Mutations in a minibinder against a eukaryotic flavoprotein domain-containing protein

The binder covers a largely nonpolar surface of its target, a eukaryotic flavoprotein domain-containing protein. This surface consists of a helix, the valine- and proline-rich stretch that follows it, and residues near the C-terminus, with charged side chains around the edges. The binder is a 63-residue minibinder that lays two helices and a short tail across it.

Target sequence: MSVVNVLLGVTGSVATIKLLELIDKLKSSFEAKQLKCEIRVVFTSKSKHFCDPTALPSNVQSFTDEDEWGHWKQKGDPVVHIDLRRWADVFVVAPLSANTLAKLANGLSDNLLTCVARAWDVQKPFIVFPAMNTLMWEHAFTSRHIATIVELGTVVVPPVSKELACGDTGVGALPPVDDVAKKVVEAARGELG

Starting binder sequence: MSPRERRRRLRLFLRFARISLEMPFKHNEPGEEGFRRRFRELIRFLIIVYRIAVLAEDPADVN

A model of the two together, with the target as the first chain:
């Protein structure tokens, strides 16, 4: 079976609590297409409030900002974000927080995840799944930032509705992890156009 | 903008629009009126993204 190297970024959105379930669904979804996947996870600082990197399966490598900036740098040392972009066949950010969406739209590269994005190979698929509070989703910046990254060639999968505390329904939730995994497989296989 | 650049932007927008319309509609939307509201919101969102991403309108003039 061919191996697909999946670089998965998780950000400061509560949907990051679904990370372990998503990893399982990615493995089974690639296997259903007769592919193996190798998964590496990049955590933003705020994402660690929702999932501890030490909770990952032993065969899933994790990376944090400390891996980029926490080592003594000397000649010959690897540049972590460059190594990750070279390794990855597909770059996924699920969930993509409003804050990280803004950074991507404006070309900021102030952490490991955004450094990878800033150096990403336009020939390889980059797919993102915004997830945020409904009021943030409805903010004028959100449509502007999504329009910008769409124009740059990023594949954007919009969030779905969820029930709000007031009893109303609002858009902003990460899609079911099954659907997220299916879209990632489609992106990796060049099937999204 | 050049015709080639317009075609590129349109292709990327159409991919985004297809993905946005292929997602299952939310079965947890309350009633027919809730569904209509959410559909109108999706269409409005797609129009805003089209105006910015394809027509290159100034974002400050769109939202």
């Amino acid at each position: 079976m061919s191996v697909v190297n999946v670089l998965l970024g998780v950000t400061g959105s509560v949907a990051t609590i679904k990370l372990l379930e998503l990893i399982d669904k990615l493995k089974s979804s690639f296997e259903a297409k007769q592919l193996k996947c190798e998964i590496r996870v990049v955590f933003t600082s705020k994402s660690k409030h929702f999932c501890d990197p030490t909770a990952l399966p032993s065969n899933v490598q994790s990376f944090t900002d400390e891996d980029e900036w926490g080592h003594w740098k000397q000649k010959g040392d690897p540049v972590v974000h460059i190594d990750l972009r070279r390794w990855a066949d597909v770059f996924v950010v699920a969930p993509l927080s409003a804050n990280t969406l803004a950074k991507l739209a404006n070309g900021l590269s102030d952490n490991l995840l955004t450094c990878v994005a800033r150096a990403w190979d336009v020939q390889k698929p980059f797919i993102v799944f915004p997830a945020m509070n409904t009021l943030m989703w409805e903010h004028a910046f959100t449509s502007r930032h999504i329009a910008t990254i769409v124009e740059l060639g990023t594949v954007v999968v919009p969030p779905v509705s969820k029930e709000l505390a007031c009893g109303d329904t609002g858009v902003g939730a990460l899609p079911p992890v099954d659907d997220v995994a299916k879209k990632v497989v489609e992106a990796a296989r060049g099937e999204l156009g | 903008m050049s015709p080639r650049e317009r075609r590129r932007r349109l292709r990327l927008f159409l991919r985004f629009a297809r993905i946005s319309l292929e997602m299952p509609f939310k079965h947890n939307e309350p009633g027919e009126e809730g569904f209509r509201r959410r559909f109108r919101e999706l269409i409005r969102f797609l129009i805003i993204v089209y105006r910015i991403a394809v027509l290159a309108e100034d974002p400050a003039d769109v939202n």

All structures and outcomes here are computed, and none has been checked by experiment. Each design is compared with the template, the best design so far, which is initially the starting binder. Mutations always refer to the binder.

The first design is F13R/R15M/E29D. In the binder's first helix, F13 grazes target V150, while R15 hydrogen bonds to the backbone of target G153 and G193 and lies against V155 and L192. Loop residue E29 just reaches target T169. The combination is predicted to destabilize the complex greatly, and no reliable binding mode emerges. Methionine cannot reproduce the hydrogen bonds of arginine, which is a plausible cause, but the other two mutations may contribute.

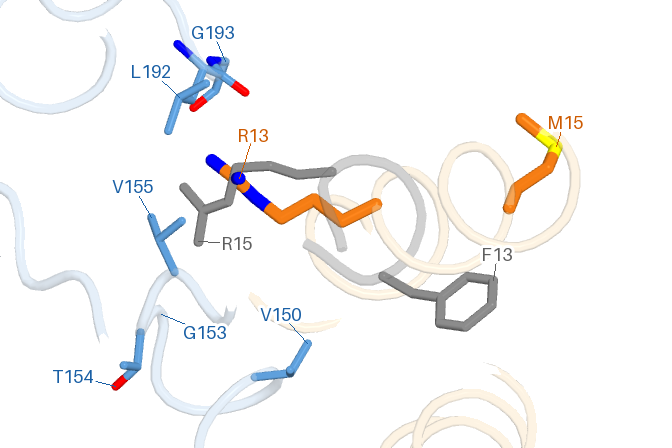
R15M and F13R, laid onto the template's pose near target V150, G153, V155, L192 and G193, with old side chains in gray, new ones in orange and target residues in blue. Each close-up shows one of several predicted models, with close polar atoms joined by dashes; only those that persist from model to model count as bonds in the text.

R15Q changes only the arginine that links the backbone of target G153 and G193. This design is a far poorer predicted binder than the template. Q15 makes only glancing contact with target V155, L192 and G193, and the hydrogen bonds are gone. Glutamine can donate hydrogen bonds, but it is shorter and uncharged, so the site appears to need the reach and guanidinium group of arginine.

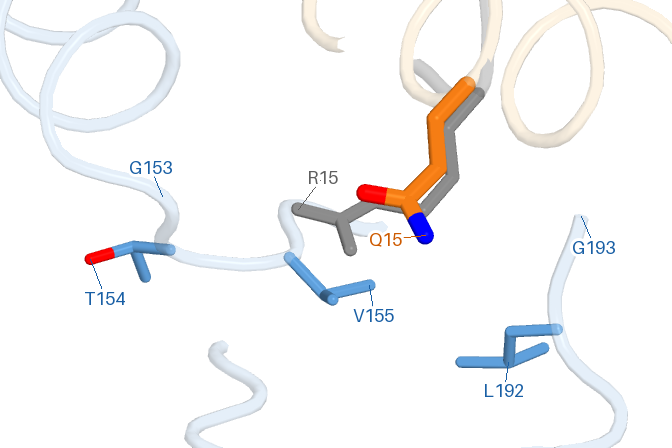
R15Q beside target G153, V155, L192 and G193.

F16V alters a first-helix residue whose ring rests among target I146, V150, V156 and P158. The design scores far below the template, and the binder cannot be placed with confidence. Valine keeps the nonpolar character but is probably too small to span this hydrophobic patch. Its branching close to the backbone also suits a helix less well.

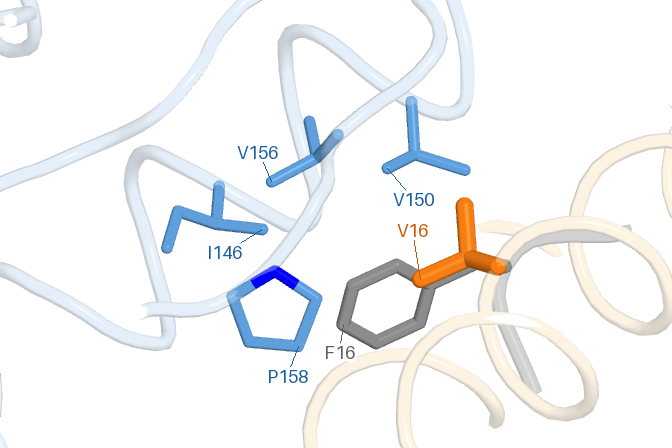
F16V with target I146, V150, V156 and P158.

In M23S/E29A/R37D, the first-helix methionine being replaced lies against target V157 and P175. Binder E29 has only its marginal contact with target T169, and R37, in the second helix, has no persistent partner. Together the mutations are predicted to be very harmful, leaving the binder's position uncertain. A small polar serine would leave the nonpolar surface under M23 uncovered, although that effect cannot be separated from the two changes in charge.

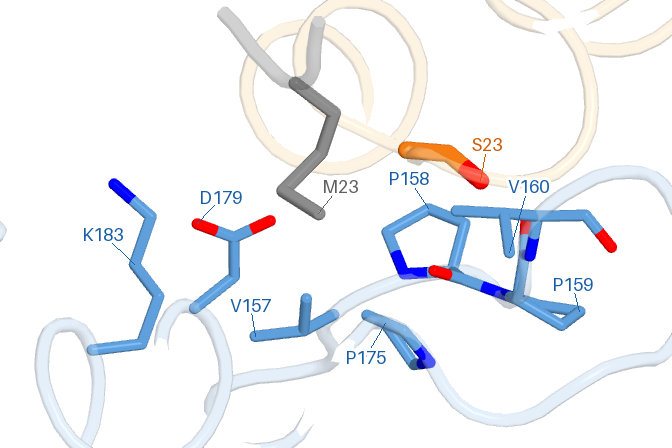
M23S, laid onto the template's pose, with target V157, P158, V160 and P175.

F45Q replaces a second-helix ring that sits against target W137, S143 and I146. It comes out far behind in the prediction, with no dependable model of the complex. The likely difficulty is that a polar amide, which is costly to remove from water, now faces the nonpolar side chains of a tryptophan and an isoleucine.

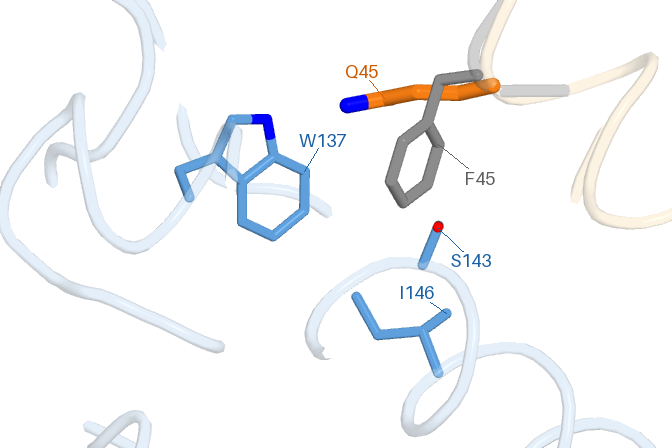
F45Q, laid onto the template's pose, with target W137, S143 and I146.

F16L/P59Q/N63Q combines a change at the patch around target V150 and V156 with two in the binder's tail. There, P59 leans on target R144, and N63 hydrogen bonds to S143 and R144. The design is a much poorer predicted binder and yields no trustworthy pose. Together with F16V, this is consistent with a need for a broad aromatic ring at position 16, but the tail mutations could also account for the loss.

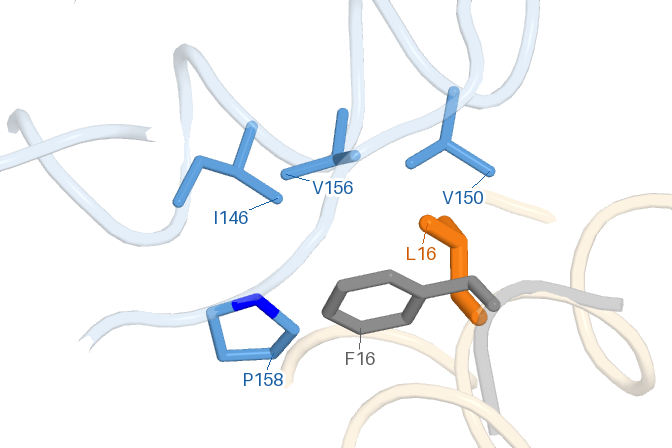
F16L, laid onto the template's pose, with target I146, V150, V156 and P158.

R15F/K26F/I48T replaces the arginine bonded to target G153 and G193, along with two peripheral residues. Binder K26 brushes target S161, and I48 brushes S143. The result scores far below the template. F15 lies against target V155, V157 and L192 without hydrogen bonding, F26 finds no lasting partner, and T48 settles against S143. Binder I19, M23 and A53 gain nonpolar contacts, while the salt bridge from binder R8 to target E151 and the contact of L12 with that glutamate disappear. Only R15Q isolates position 15, but every design lacking the arginine fares badly, suggesting that extra nonpolar contact does not replace its hydrogen bonds.

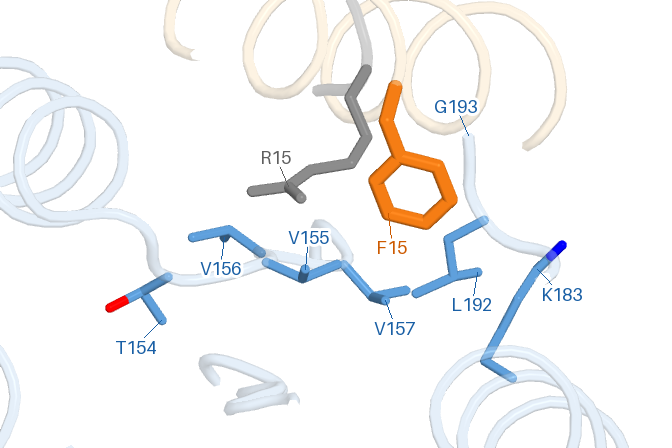
R15F with target V155, V157, L192 and G193.

R7A/H27Y/D58N changes two residues in the first helix and one in the tail, none of which makes steady contact with the target. The set is predicted to stabilize the complex and becomes the template. Y27 reaches target V160 and P176 and hydrogen bonds to D179, and binder N63 gains packing against target R144. A7 and N58 remain out of contact. Tyrosine suits this mixed site because its ring can cover nonpolar groups while its hydroxyl can pair with a carboxylate. It is the most evident source of the gain, though the three mutations arrive together.

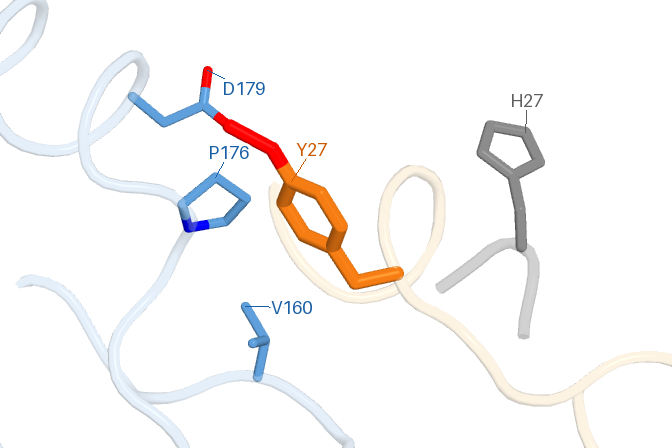
H27Y with target V160, P176 and D179, with the earlier binder laid onto the new pose.

A53G removes a second-helix methyl group that rests on target A147. The design comes out behind the template in the prediction. G53 only skims target A147 and E151. In the tail, binder P59 gains a backbone hydrogen bond to target R144, but N63 loses its hold on A140, S143 and R144. The methyl probably provides a close fit between the helices, and glycine may also loosen the helix that leads into the tail.

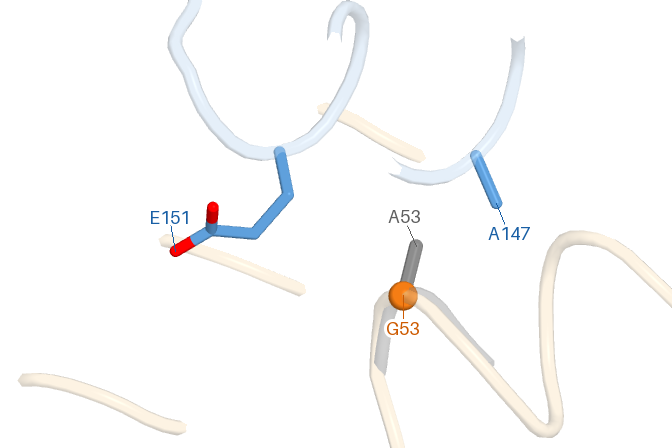
A53G opposite target A147 and E151.

Y27P replaces the tyrosine that contacts target V160, P176 and D179. The mutation is predicted to be harmful. P27 has no stable contact with the target, and further away, binder R38 loses its hydrogen bond to the backbone of target T169 and N63 lets go of R144. This supports a contribution from the tyrosine, although proline may also disturb the helix.

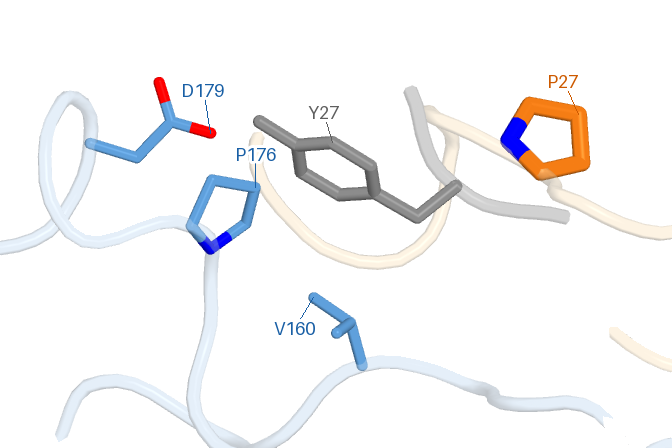
Y27P with target V160, P176 and D179.

S20P changes a first-helix serine that, in this template, only lightly touches target P158. The design is predicted to destabilize the complex severely, and no convincing binding mode remains. So small a contact is unlikely to explain the loss. Proline lacks the backbone NH needed for helical hydrogen bonding, and it probably bends the segment that presents binder F16, I19 and M23.

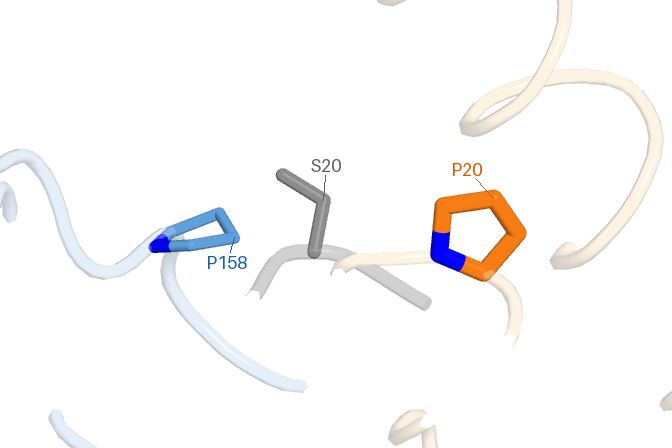
S20P, laid onto the template's pose, beside target P158.

L12N alters a first-helix leucine lying against target E151 and G153. It is a better predicted binder and is carried forward as the template. N12 contacts target V150 and hydrogen bonds to the backbone of E151. An amide is chemically reasonable at the end of a target helix, where backbone carbonyls are exposed, but this comparison alone does not show that the new bond causes the gain.

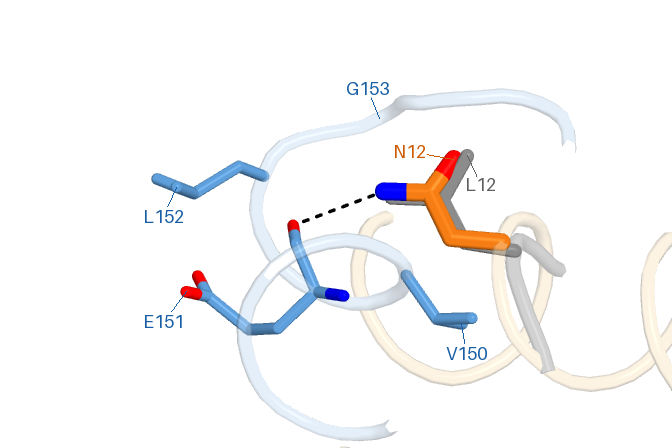
L12N with target V150, E151, L152 and G153.

P24F replaces a first-helix proline that has no regular contact with the target. The design scores above the template and takes its place. F24 also stays clear of the target. Elsewhere, binder K26 moves near the like charge of target K182, and N63 loses its packing against R144, so the contacts do not explain the improvement. Removing a proline may allow a more regular helix around binder M23 and Y27.

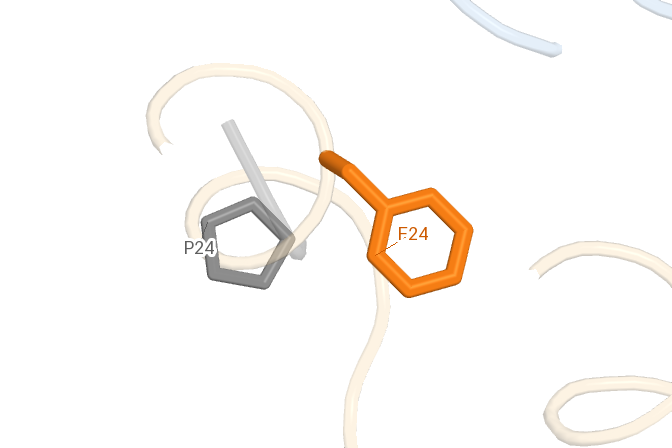
P24F, with no target residue close enough to be drawn.

N12K replaces the asparagine that touches target V150 and bonds to the backbone of E151. The mutation is predicted to be harmless but brings no benefit, so the template keeps N12. K12 also hydrogen bonds to that backbone and lies along target E151 and G153. The position evidently accommodates a longer donor, and a positive charge near the glutamate adds nothing detectable.

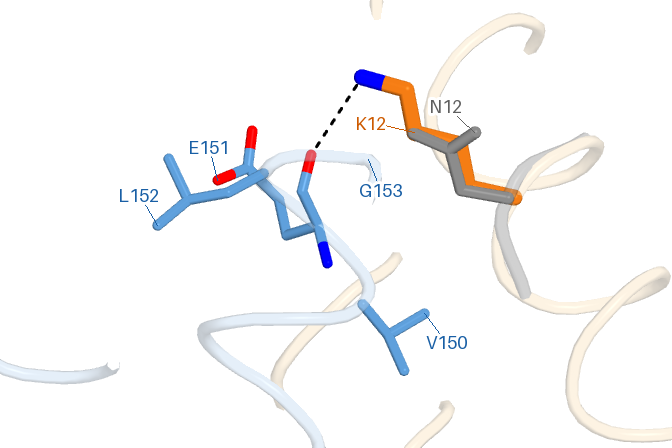
N12K with target V150, E151, L152 and G153.

F45M changes the ring set against target W137, S143 and I146. The design comes out level with the template in the prediction, and F45 is retained. M45 contacts the same residues, while binder R37 gains a hydrogen bond to the backbone of target T169 and N63 regains packing against R144. Methionine is similar in length to glutamine, so the contrast with F45Q suggests that the site needs nonpolar bulk, which need not be aromatic.

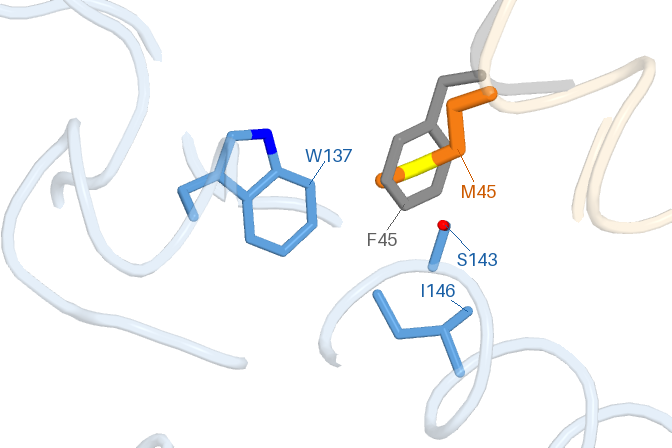
F45M with target W137, S143 and I146.

N12V puts a nonpolar side chain in place of the amide that meets target V150 and the E151 backbone. It scores about the same as the template, which stays unchanged. V12 lies against target V150 and E151 without a hydrogen bond, so that bond appears dispensable. Asparagine, lysine and valine are all comparable here, and the contacts do not reveal why leucine does less well.

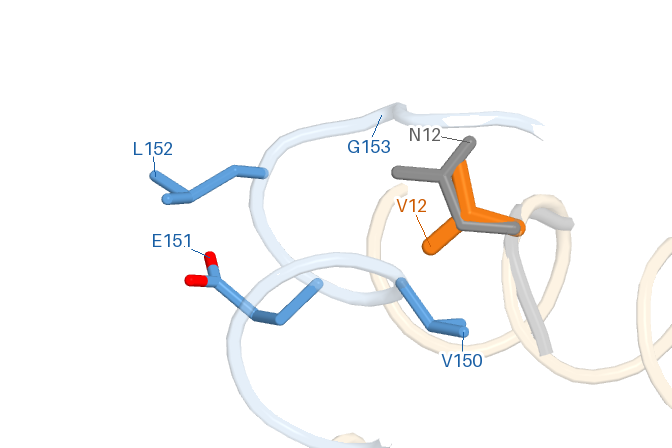
N12V with target V150, E151, L152 and G153.

The best design overall carries R7A/L12N/P24F/H27Y/D58N. It is a far better predicted binder than the starting sequence, and its interface is modelled with confidence.

Final binder sequence: MSPRERARRLRNFLRFARISLEMFFKYNEPGEEGFRRRFRELIRFLIIVYRIAVLAENPADVN

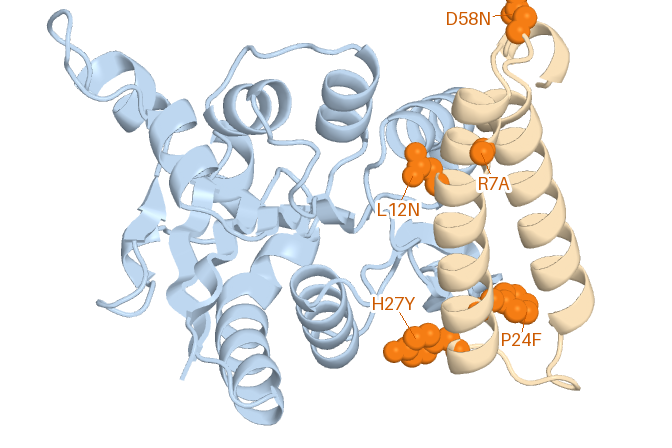
The final complex, with the target in pale blue, the binder in pale orange and side chains that differ from the start as orange spheres.

The predictions favor a binder that covers the target's nonpolar surface and secures its edges with hydrogen bonds. The clearest preferences are arginine at binder position 15, reaching the backbone of target G153 and G193; phenylalanine at 16, against I146, V150 and V156; and a large nonpolar residue, phenylalanine or methionine, at 45, against W137 and I146. Tyrosine at 27 extends the interface to target V160, P176 and D179, and alanine at 53 is preferred to glycine opposite A147. Position 12 accepts asparagine, lysine or valine.

Other modelled contacts are not tested in isolation. These include binder I19 and M23 along target V157, binder V49 and I52 against A147, and the tail at S143 and R144. Salt bridges also run from binder R8 and R9 to target E151, from E22 to K183, and from K26 to D179. The predictions argue against replacing binder R15, shrinking F16, putting a polar residue at 45, or placing proline at positions 20, 24 or 27 of the first helix, even where the side chain makes little contact with the target.